# Side-chain chemistry at a minibinder interface with a HEPN domain-containing protein

The site considered here, on a HEPN domain-containing protein from Alphaproteobacteria, poses a mixed chemical problem. Its helices expose leucine, methionine, proline and tyrosine, while the adjoining loops present charged and polar groups. A binder has to cover the nonpolar surface and also compensate for any water it displaces from polar atoms. All structures and binding effects described here are computed predictions, not experimental measurements.

Target sequence: MTTKAAEPVVSKDYPGELASPQQVLQLADQYRAAAISLRDMGQRGKPLTWAPFRMAAIHAIELYLNALLLAGGAEPATIRGMRHDLQLRTQAVQGLGLILRTRTVAHLATLHQSREYLVTRYGPELAGTMSQVNRLTATLDELAEKAARRFQEIPAKTSK

Starting design, a 90-residue minibinder with two helices: GKSELKEDLEILREYFFYARQVFQYAIEKLEKKIEKLEGSGDGSDDAKKKAQDLLKLLKDLFNHMQEEFEAYEEWFAREIAEEEEDEDDG

A model of the two together, with the target as the first chain:
């Protein structure tokens, strides 16, 4: 059930246009589940062992924000125009009335549009510029919780 | 314009290039871990099942990500070709 429900329909004409906000949320939840499990494979003192966790977590974060924007009526083309900029997405969801902790907003702004997901390109000398594992987990979990709450507030008829 | 579309496509390609490398690394590590757990006989059944569940999830997500990337790339290629035709007309 969860695997099938998390597969958004991808069109060759315009990718992601057919995905519902619920489908994007379910995909985000799957990336979060993967991230949590991958975090357990990280090893202290070996920074690259955290890269799978970081990539899955940051991708889930972007998908949670996309789901919230779609549920708030954003056009898919508008979301595409944001590229991977998490700060723009954060500003947009705050404009829809989502309340985020100050630390979360600051963290999303400093993730600098997914450059942290390039950790395999950056050597261990850049480890100090990456998010702490606990900070990234906290941001991920807050978005998951608040997205789930926002989607519970949507009447079933308007969600299609 | 065409230069903006090409820039967008390059950003997308960079994203999927590194995402693919990272997920393939994780998948390879999990496959080796599962092989060792099966060969030892001493491994926890719980640890083996958790690794197998994660491996299936990562493969499913990787396949989905690959399909999305291919669809995006085809879309951008078409849009860029259309912009080149419009520029030739002036």
């Amino acid at each position: 059930m969860t695997t099938k429900a998390a597969e958004p329909v991808v069109s060759k004409d315009y990718p992601g246009e057919l995905a519902s906000p619920q489908q994007v949320l379910q995909l985000a939840d799957q990336y979060r589940a993967a991230a949590i499990s991958l975090r357990d494979m990280g090893q202290r003192g070996k920074p690259l062992t955290w890269a799978p966790f970081r990539m899955a977590a940051i991708h889930a974060i972007e998908l949670y924000l996309n789901a919230l924007l779609l549920a708030g009526g954003a056009e898919p083309a508008t979301i595409r125009g944001m590229r991977h900029d998490l700060q723009l997405r954060t500003q947009a969801v705050q404009g829809l009335g989502l309340i985020l902790r100050t630390r979360t907003v600051a963290h999303l702004a400093t993730l600098h549009q997914s450059r942290e997901y390039l950790v395999t390109r950056y050597g261990p000398e850049l480890a100090g510029t990456m998010s702490q594992v606990n900070r990234l987990t906290a941001t991920l979990d807050e978005l998951a919780e608040k997205a789930a709450r926002r989607f519970q507030e949507i009447p079933a008829k308007t969600s299609k | 314009g065409k230069s903006e579309l090409k820039e967008d496509l390059e950003i997308l390609r960079e994203y999927f290039f590194y995402a693919r490398q990272v997920f393939q690394y994780a998948i390879e590590k999990l496959e080796k871990k599962i092989e060792k757990l099966e060969g030892s006989g001493d491994g926890s059944d719980d640890a083996k099942k958790k690794a197998q569940d994660l491996l299936k999830l990562l493969k499913d997500l990787f396949n989905h990500m690959q399909e999305e990337f291919e669809a995006y790339e085809e879309w951008f290629a078409r849009e860029i070709a259309e912009e080149e035709e419009d520029e030739d007309d002036g």

Each step mutates the binder and is compared with the reference, meaning the best design up to that point. Target residues are identified as such, and all others belong to the binder.

## Helix 2 and the target's helical face

Step 1 combines L57→V and E68→Q, and predicted affinity falls sharply. L57 rests against target Q30, A33 and A34, whereas valine holds no lasting contact. Q68 only grazes target P15. The binder shifts, and Y15 on its other helix loses target H84 and Y117. Valine's shorter reach and lower helix propensity may be responsible, although the two mutations are not separated. The starting design remains the reference.

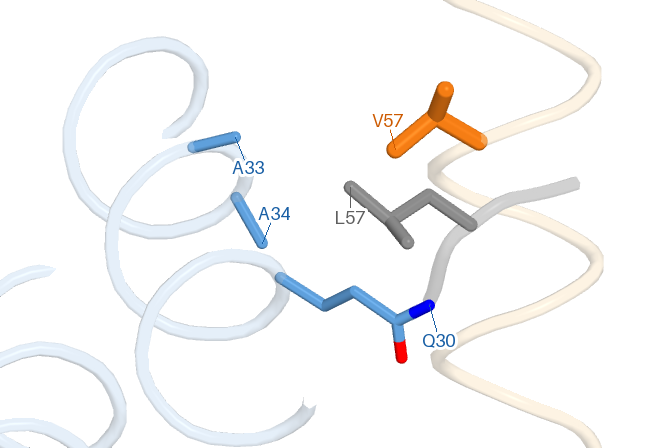
Binder L57→V beside target Q30, A33 and A34, with the old side chain in gray, the new one in orange and target residues in blue. In every panel, a dashed line is a polar contact in that particular model; the text goes by what most predictions agree on, which may be fewer bonds.

## Helix 1 and its neighbors

With D8→E, Y15→H and K29→R in step 2, predicted affinity rises. E8 preserves the salt bridge to target R83. H15 retains target H84 but gives up the tyrosine's contacts with target M55, H59 and Y117, including a hydrogen bond. Where K29 merely brushes target M41, R29 hydrogen-bonds to that residue's backbone and lies against target M41 and T49. Guanidinium suits an exposed carbonyl, but its share of the gain is not isolated. All three mutations are carried forward.

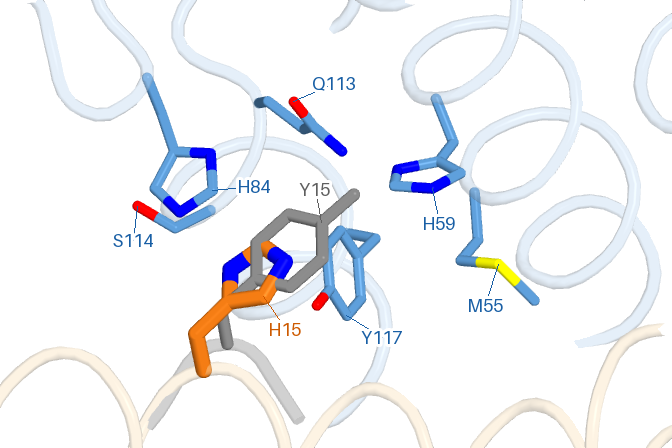
Binder Y15→H among target M55, H59, H84, Q113, S114 and Y117.

Step 3 introduces Y18→R, K33→E and L61→V, and predicted affinity falls steeply. Y18 packs against target Y117, L118 and R121, while arginine meets target T120 instead. V61 keeps target Y31, adding a backbone hydrogen bond, and exchanges target Q30 for A34. Position 33 stays off the interface. The binder shifts and V22 loses target M55, suggesting that the aromatic ring, the longer leucine or both help to seat it. The reference stands.

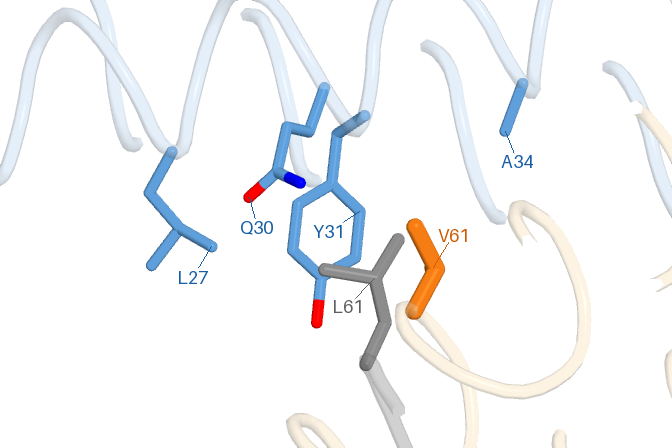
Binder L61→V near target L27, Q30, Y31 and A34.

After I11→Q and Q21→S in step 4, predicted affinity falls. Q11 forms a hydrogen bond to target R83, where the reference's isoleucine has no stable contact, and S21 loses a marginal contact with target R121. Y18 also parts from target R121, and Y25 from target L48. An exposed hydrogen bond competes with water and may not repay that lost packing. Neither mutation is kept.

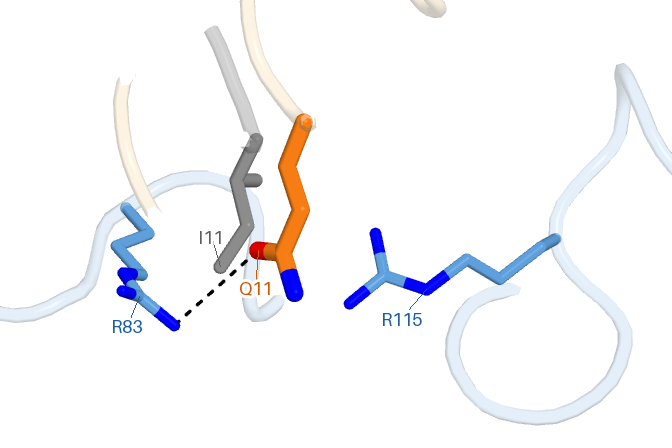
Binder I11→Q with target R83 and R115.

## The aromatic end of helix 2

Step 5, Y72→E with F76→Q, leaves predicted affinity about level. Both original rings lie against target Y14, and Y72 also covers target P15. E72 keeps target Y14 and hydrogen-bonds to target H84, while Q76 skims target R83. Elsewhere, E68 bonds to target H59 and E79 pairs with target R83, but W75 loses target P15. Polar gains appear to offset lost aromatic packing, and the reference is unchanged.

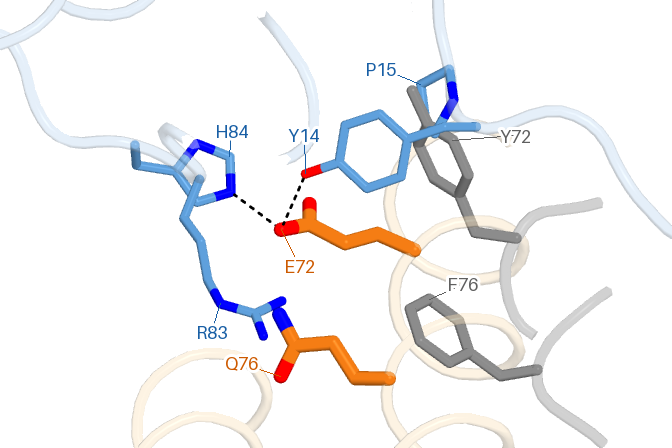
Binder Y72→E and F76→Q with target Y14, P15, R83 and H84.

## The center of the interface and the binder's outer surface

Step 6 brings F23→M, A26→T and L61→F, and predicted affinity falls far below that of the reference. The binder adopts a different pose. Position 23 moves from target Y31 and M55 to target P52, and position 26 from target P52 to M41. F61 leaves target Q30 and spans target Y31, M55, A56 and H59. Since methionine and phenylalanine are both nonpolar, shape probably matters here as well as hydrophobicity. The set is discarded.

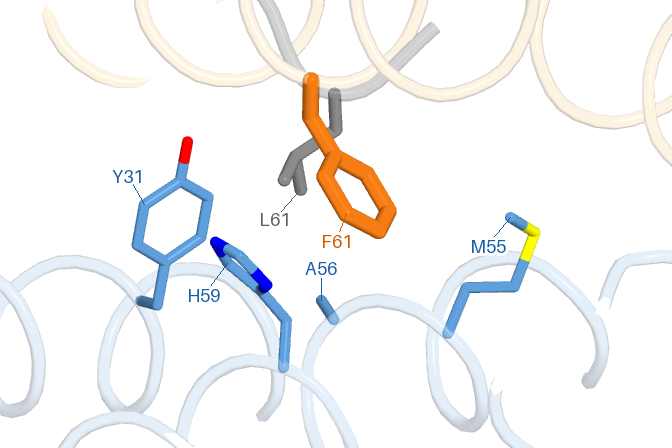
Binder L61→F with target Y31, M55, A56 and H59, the old binder superimposed on the new pose.

In step 7, Q24→E is the sole mutation, and predicted affinity rises. Neither side chain holds a persistent contact with the target, so direct contacts do not explain the gain. Longer-range electrostatics or an effect on the binder's own helix is possible. E24 joins the reference.

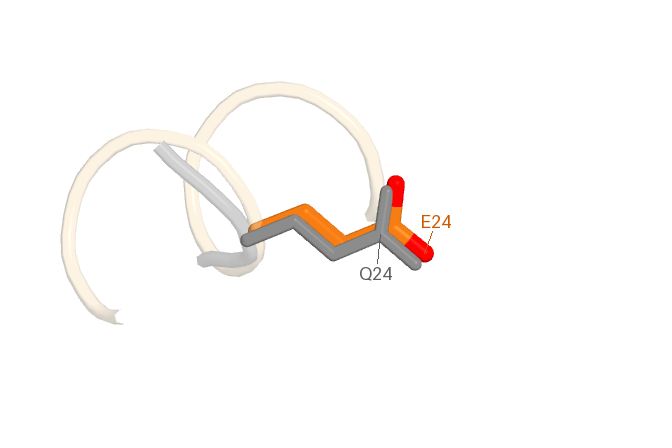
Binder Q24→E, with no target residue near enough to draw.

Step 8 applies V22→W, F23→R and L54→R, and predicted affinity falls drastically. In the reference, V22 fits against target A51, P52, M55 and Y117, F23 against target Y31 and M55, and L54 against target A34, S37 and L38. The mutant cannot be placed reliably, so its contacts are unknown. A bulky indole and two charges plausibly conflict with this largely nonpolar surface. None is retained.

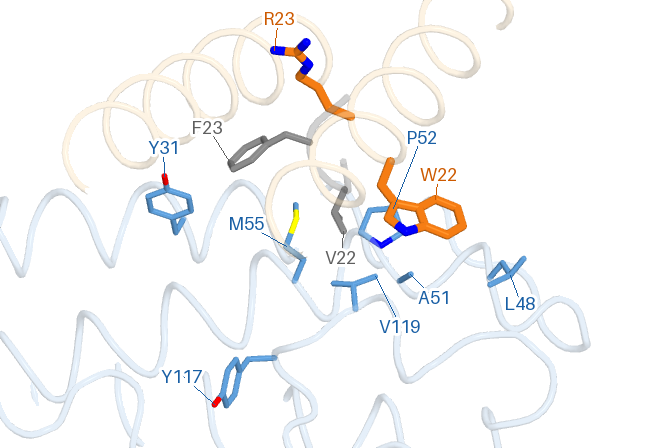
Binder V22→W and F23→R with target Y31, L48, A51, P52, M55, Y117 and V119.

For D45→A in step 9, predicted affinity is essentially unchanged. Position 45 stays clear of the target in both forms, which fits the outcome, although E8 loses some packing against target R83. The reference keeps aspartate.

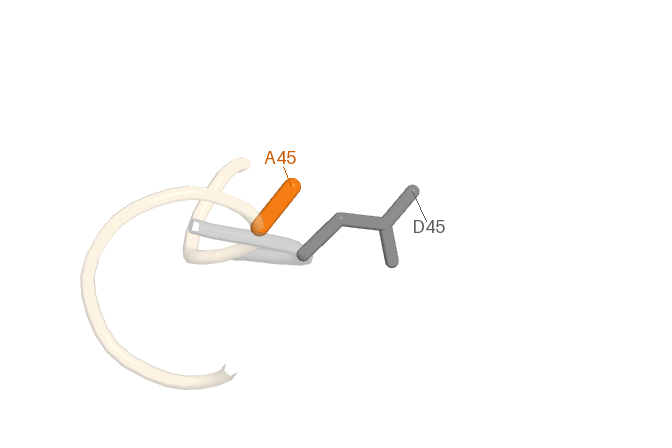
Binder D45→A, with no target residue within drawing distance.

## The flanks and the target's loops

Under Y25→F, W75→F and R78→Q in step 10, predicted affinity falls markedly. Without the hydroxyl, F25 keeps target L48 and P52 but loses target T49. F75 meets target Y14 as tryptophan does, and position 78 has no regular partner before or after. Y18 also loses target L118, and L54 loses target L38. These modest changes may add up, but they do not fully explain so large a drop. The mutations are dropped.

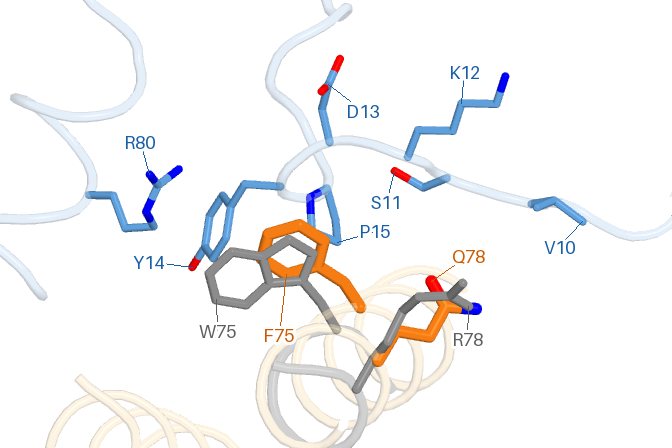
Binder W75→F and R78→Q beside target V10 through P15 and R80.

Step 11 pairs I11→E with A19→H, and predicted affinity rises. Isoleucine only brushes target R83, whereas glutamate packs against it and forms a salt bridge. Alanine scarcely reaches target Y117, whereas histidine lies against target M55 and Q113. Y72 gains a hydrogen bond to the backbone of target G16, though Y18 loses target L118. Charge pairing and better filling of a partly polar space could each contribute. Both mutations enter the reference.

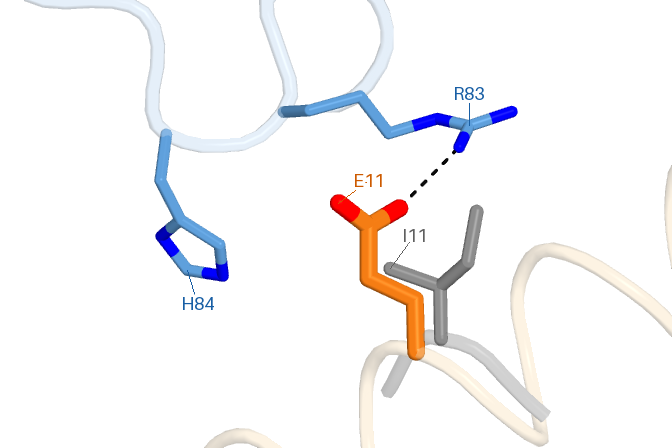
Binder I11→E next to target R83 and H84.

In step 12, with E8→W, Y18→F and F76→W, predicted affinity falls heavily. W8 spreads over target P8, R80, G81 and R83 but forfeits the glutamate's salt bridges to those arginines. F18 contacts target Y117 and R121 and cannot make the tyrosine's hydrogen bond to target Q113. W76 trades a glancing contact with target R80 for packing and a hydrogen bond with target Y14. Added aromatic surface seems a poor substitute for the lost polar pairings, and the reference stands.

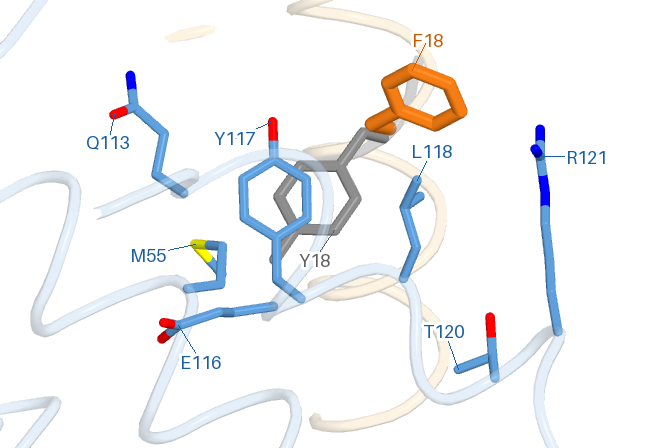
Binder Y18→F among target M55, Q113, E116, Y117, L118, T120 and R121.

## Along helix 2 to the C terminus

Step 13 makes L54→Y alone, and predicted affinity falls sharply. Leucine nestles against target A34, S37 and L38, while the tyrosine variant yields no dependable binding geometry. The loss can be assigned to this one position. A rigid, hydroxyl-bearing ring probably fits poorly in a space suited to leucine, a reading consistent with the arginine variant in step 8. L54 stays.

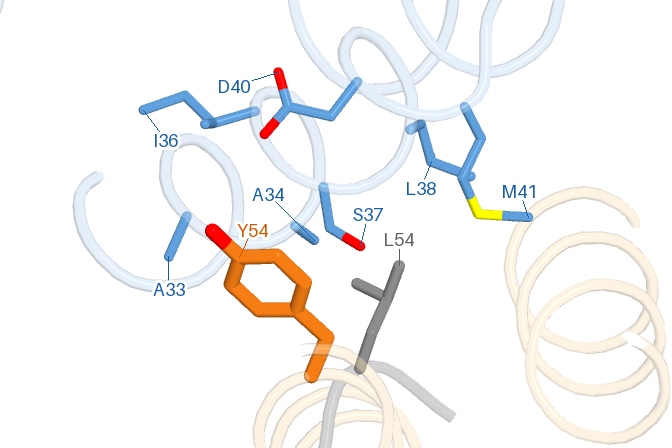
Binder L54→Y with target A33, A34, I36, S37, L38, D40 and M41.

With F76→Y in step 14, predicted affinity holds roughly steady. The ring moves from the fringe of target R80 onto target Y14, while W75 loses target R80 and E8 loses packing against target R83. The changes may simply cancel, and phenylalanine is retained.

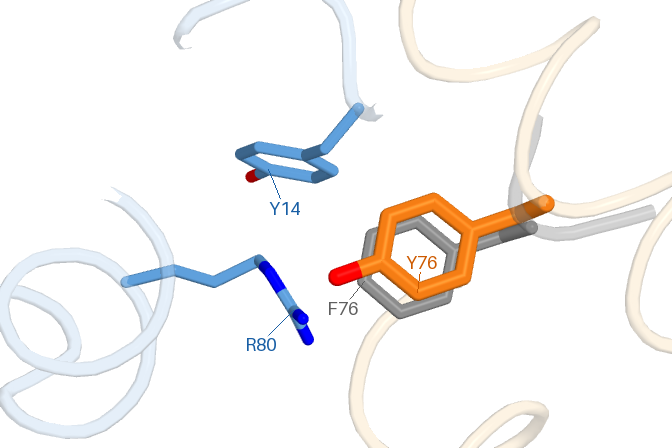
Binder F76→Y with target Y14 and R80.

Step 15 introduces D89→H and G90→S, with no appreciable change in predicted affinity. These terminal positions engage the target in neither form, so their chemistry probably matters little to the interface. They are not carried forward.

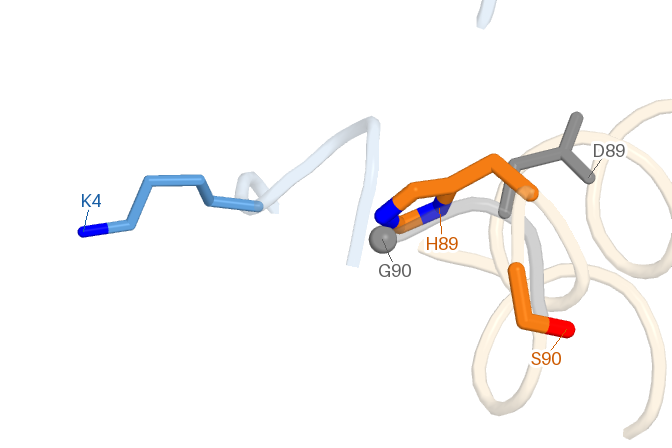
Binder D89→H and G90→S, shown with target K4.

D86→S in step 16 leaves predicted affinity much the same. Aspartate touches target K4 and serine does not. That contact lies near the ends of both chains, where mobility and water may limit its value. The reference keeps D86.

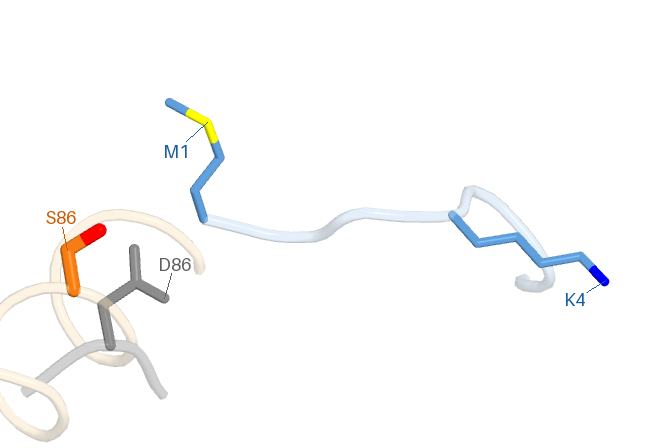
Binder D86→S with target M1 and K4.

## Helix 1 over target P52 and M55

Step 17 makes A26→V, and predicted affinity scarcely moves. Valine keeps the alanine's contact with target P52 and extends to target M41, but R29 loses its hydrogen bond to that methionine's backbone. The extra packing apparently balances the lost bond, and alanine remains.

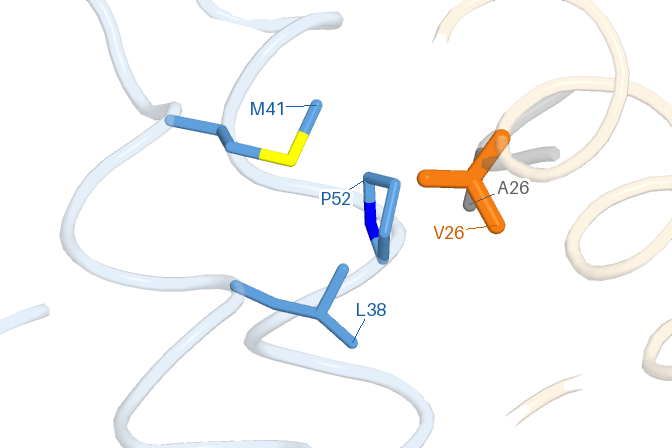
Binder A26→V near target L38, M41 and P52.

Step 18 combines V22→L and F23→Q, and predicted affinity falls by a wide margin. Like valine, L22 contacts target A51, P52 and M55. Q23 keeps target M55 but loses target Y31. The binder shifts, separating L54, L57 and H64 from target L38, A33 and L27, respectively. Loss of the aromatic ring is a likely cause, although the larger leucine could also displace the helix. Neither mutation is kept.

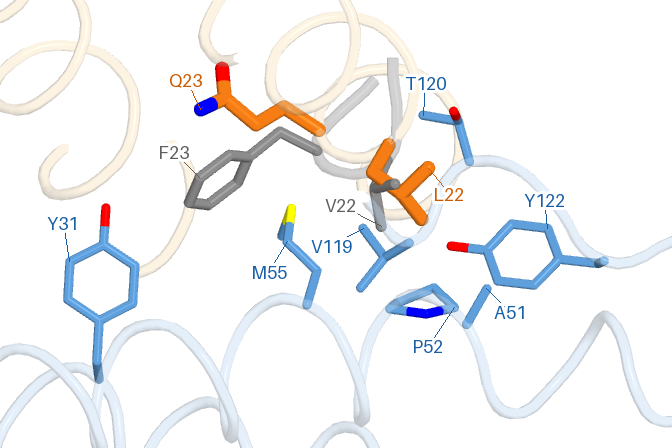
Binder V22→L and F23→Q with target Y31, A51, P52, M55, V119, T120 and Y122.

## The interface as a whole

The best design is the reference established in step 11. It carries D8→E, I11→E, Y15→H, A19→H, Q24→E and K29→R. Its interface is modelled with confidence, and its predicted affinity is far above that of the starting design.

Final sequence: GKSELKEELEELREHFFYHRQVFEYAIERLEKKIEKLEGSGDGSDDAKKKAQDLLKLLKDLFNHMQEEFEAYEEWFAREIAEEEEDEDDG

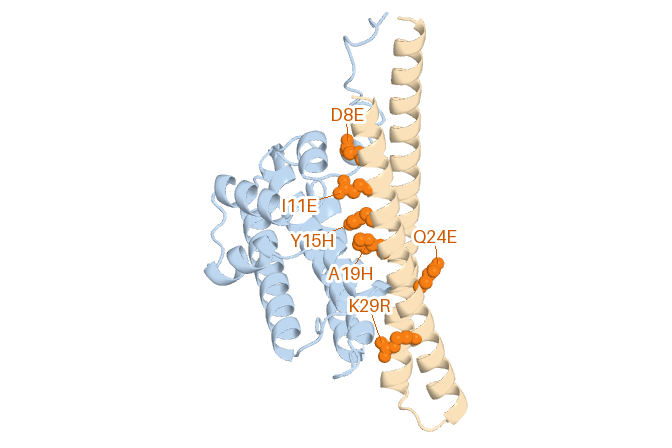
The final complex, with the target in pale blue, the binder in pale orange and side chains that differ from the start as orange spheres.

The predictions favor a closely fitted nonpolar center. It comprises a compact V22 and an aromatic F23 over target Y31, A51, P52 and M55, a small residue at position 26, and leucines at 54, 57 and 61 along the target helix from Q30 to L38. Only L54 is shown to be sensitive by a single mutation; the case for 22, 23, 57 and 61 rests on combined changes.

Around that center, the favored designs match the target's polar groups. They place glutamates at 8 and 11 by target R83, histidine at 15 by target H84, Y18 and H19 by target Q113, and R29 at the backbone of target M41. They also retain Y25 and W75 on the flanks and carry E24, whose benefit has no evident structural cause. Positions 45, 72, 76, 86, 89 and 90 tolerate the substitutions tried.

The predictions argue against bulky or charged residues in the nonpolar center, against shortening its leucines, and against trading peripheral salt bridges and hydrogen bonds for aromatic bulk.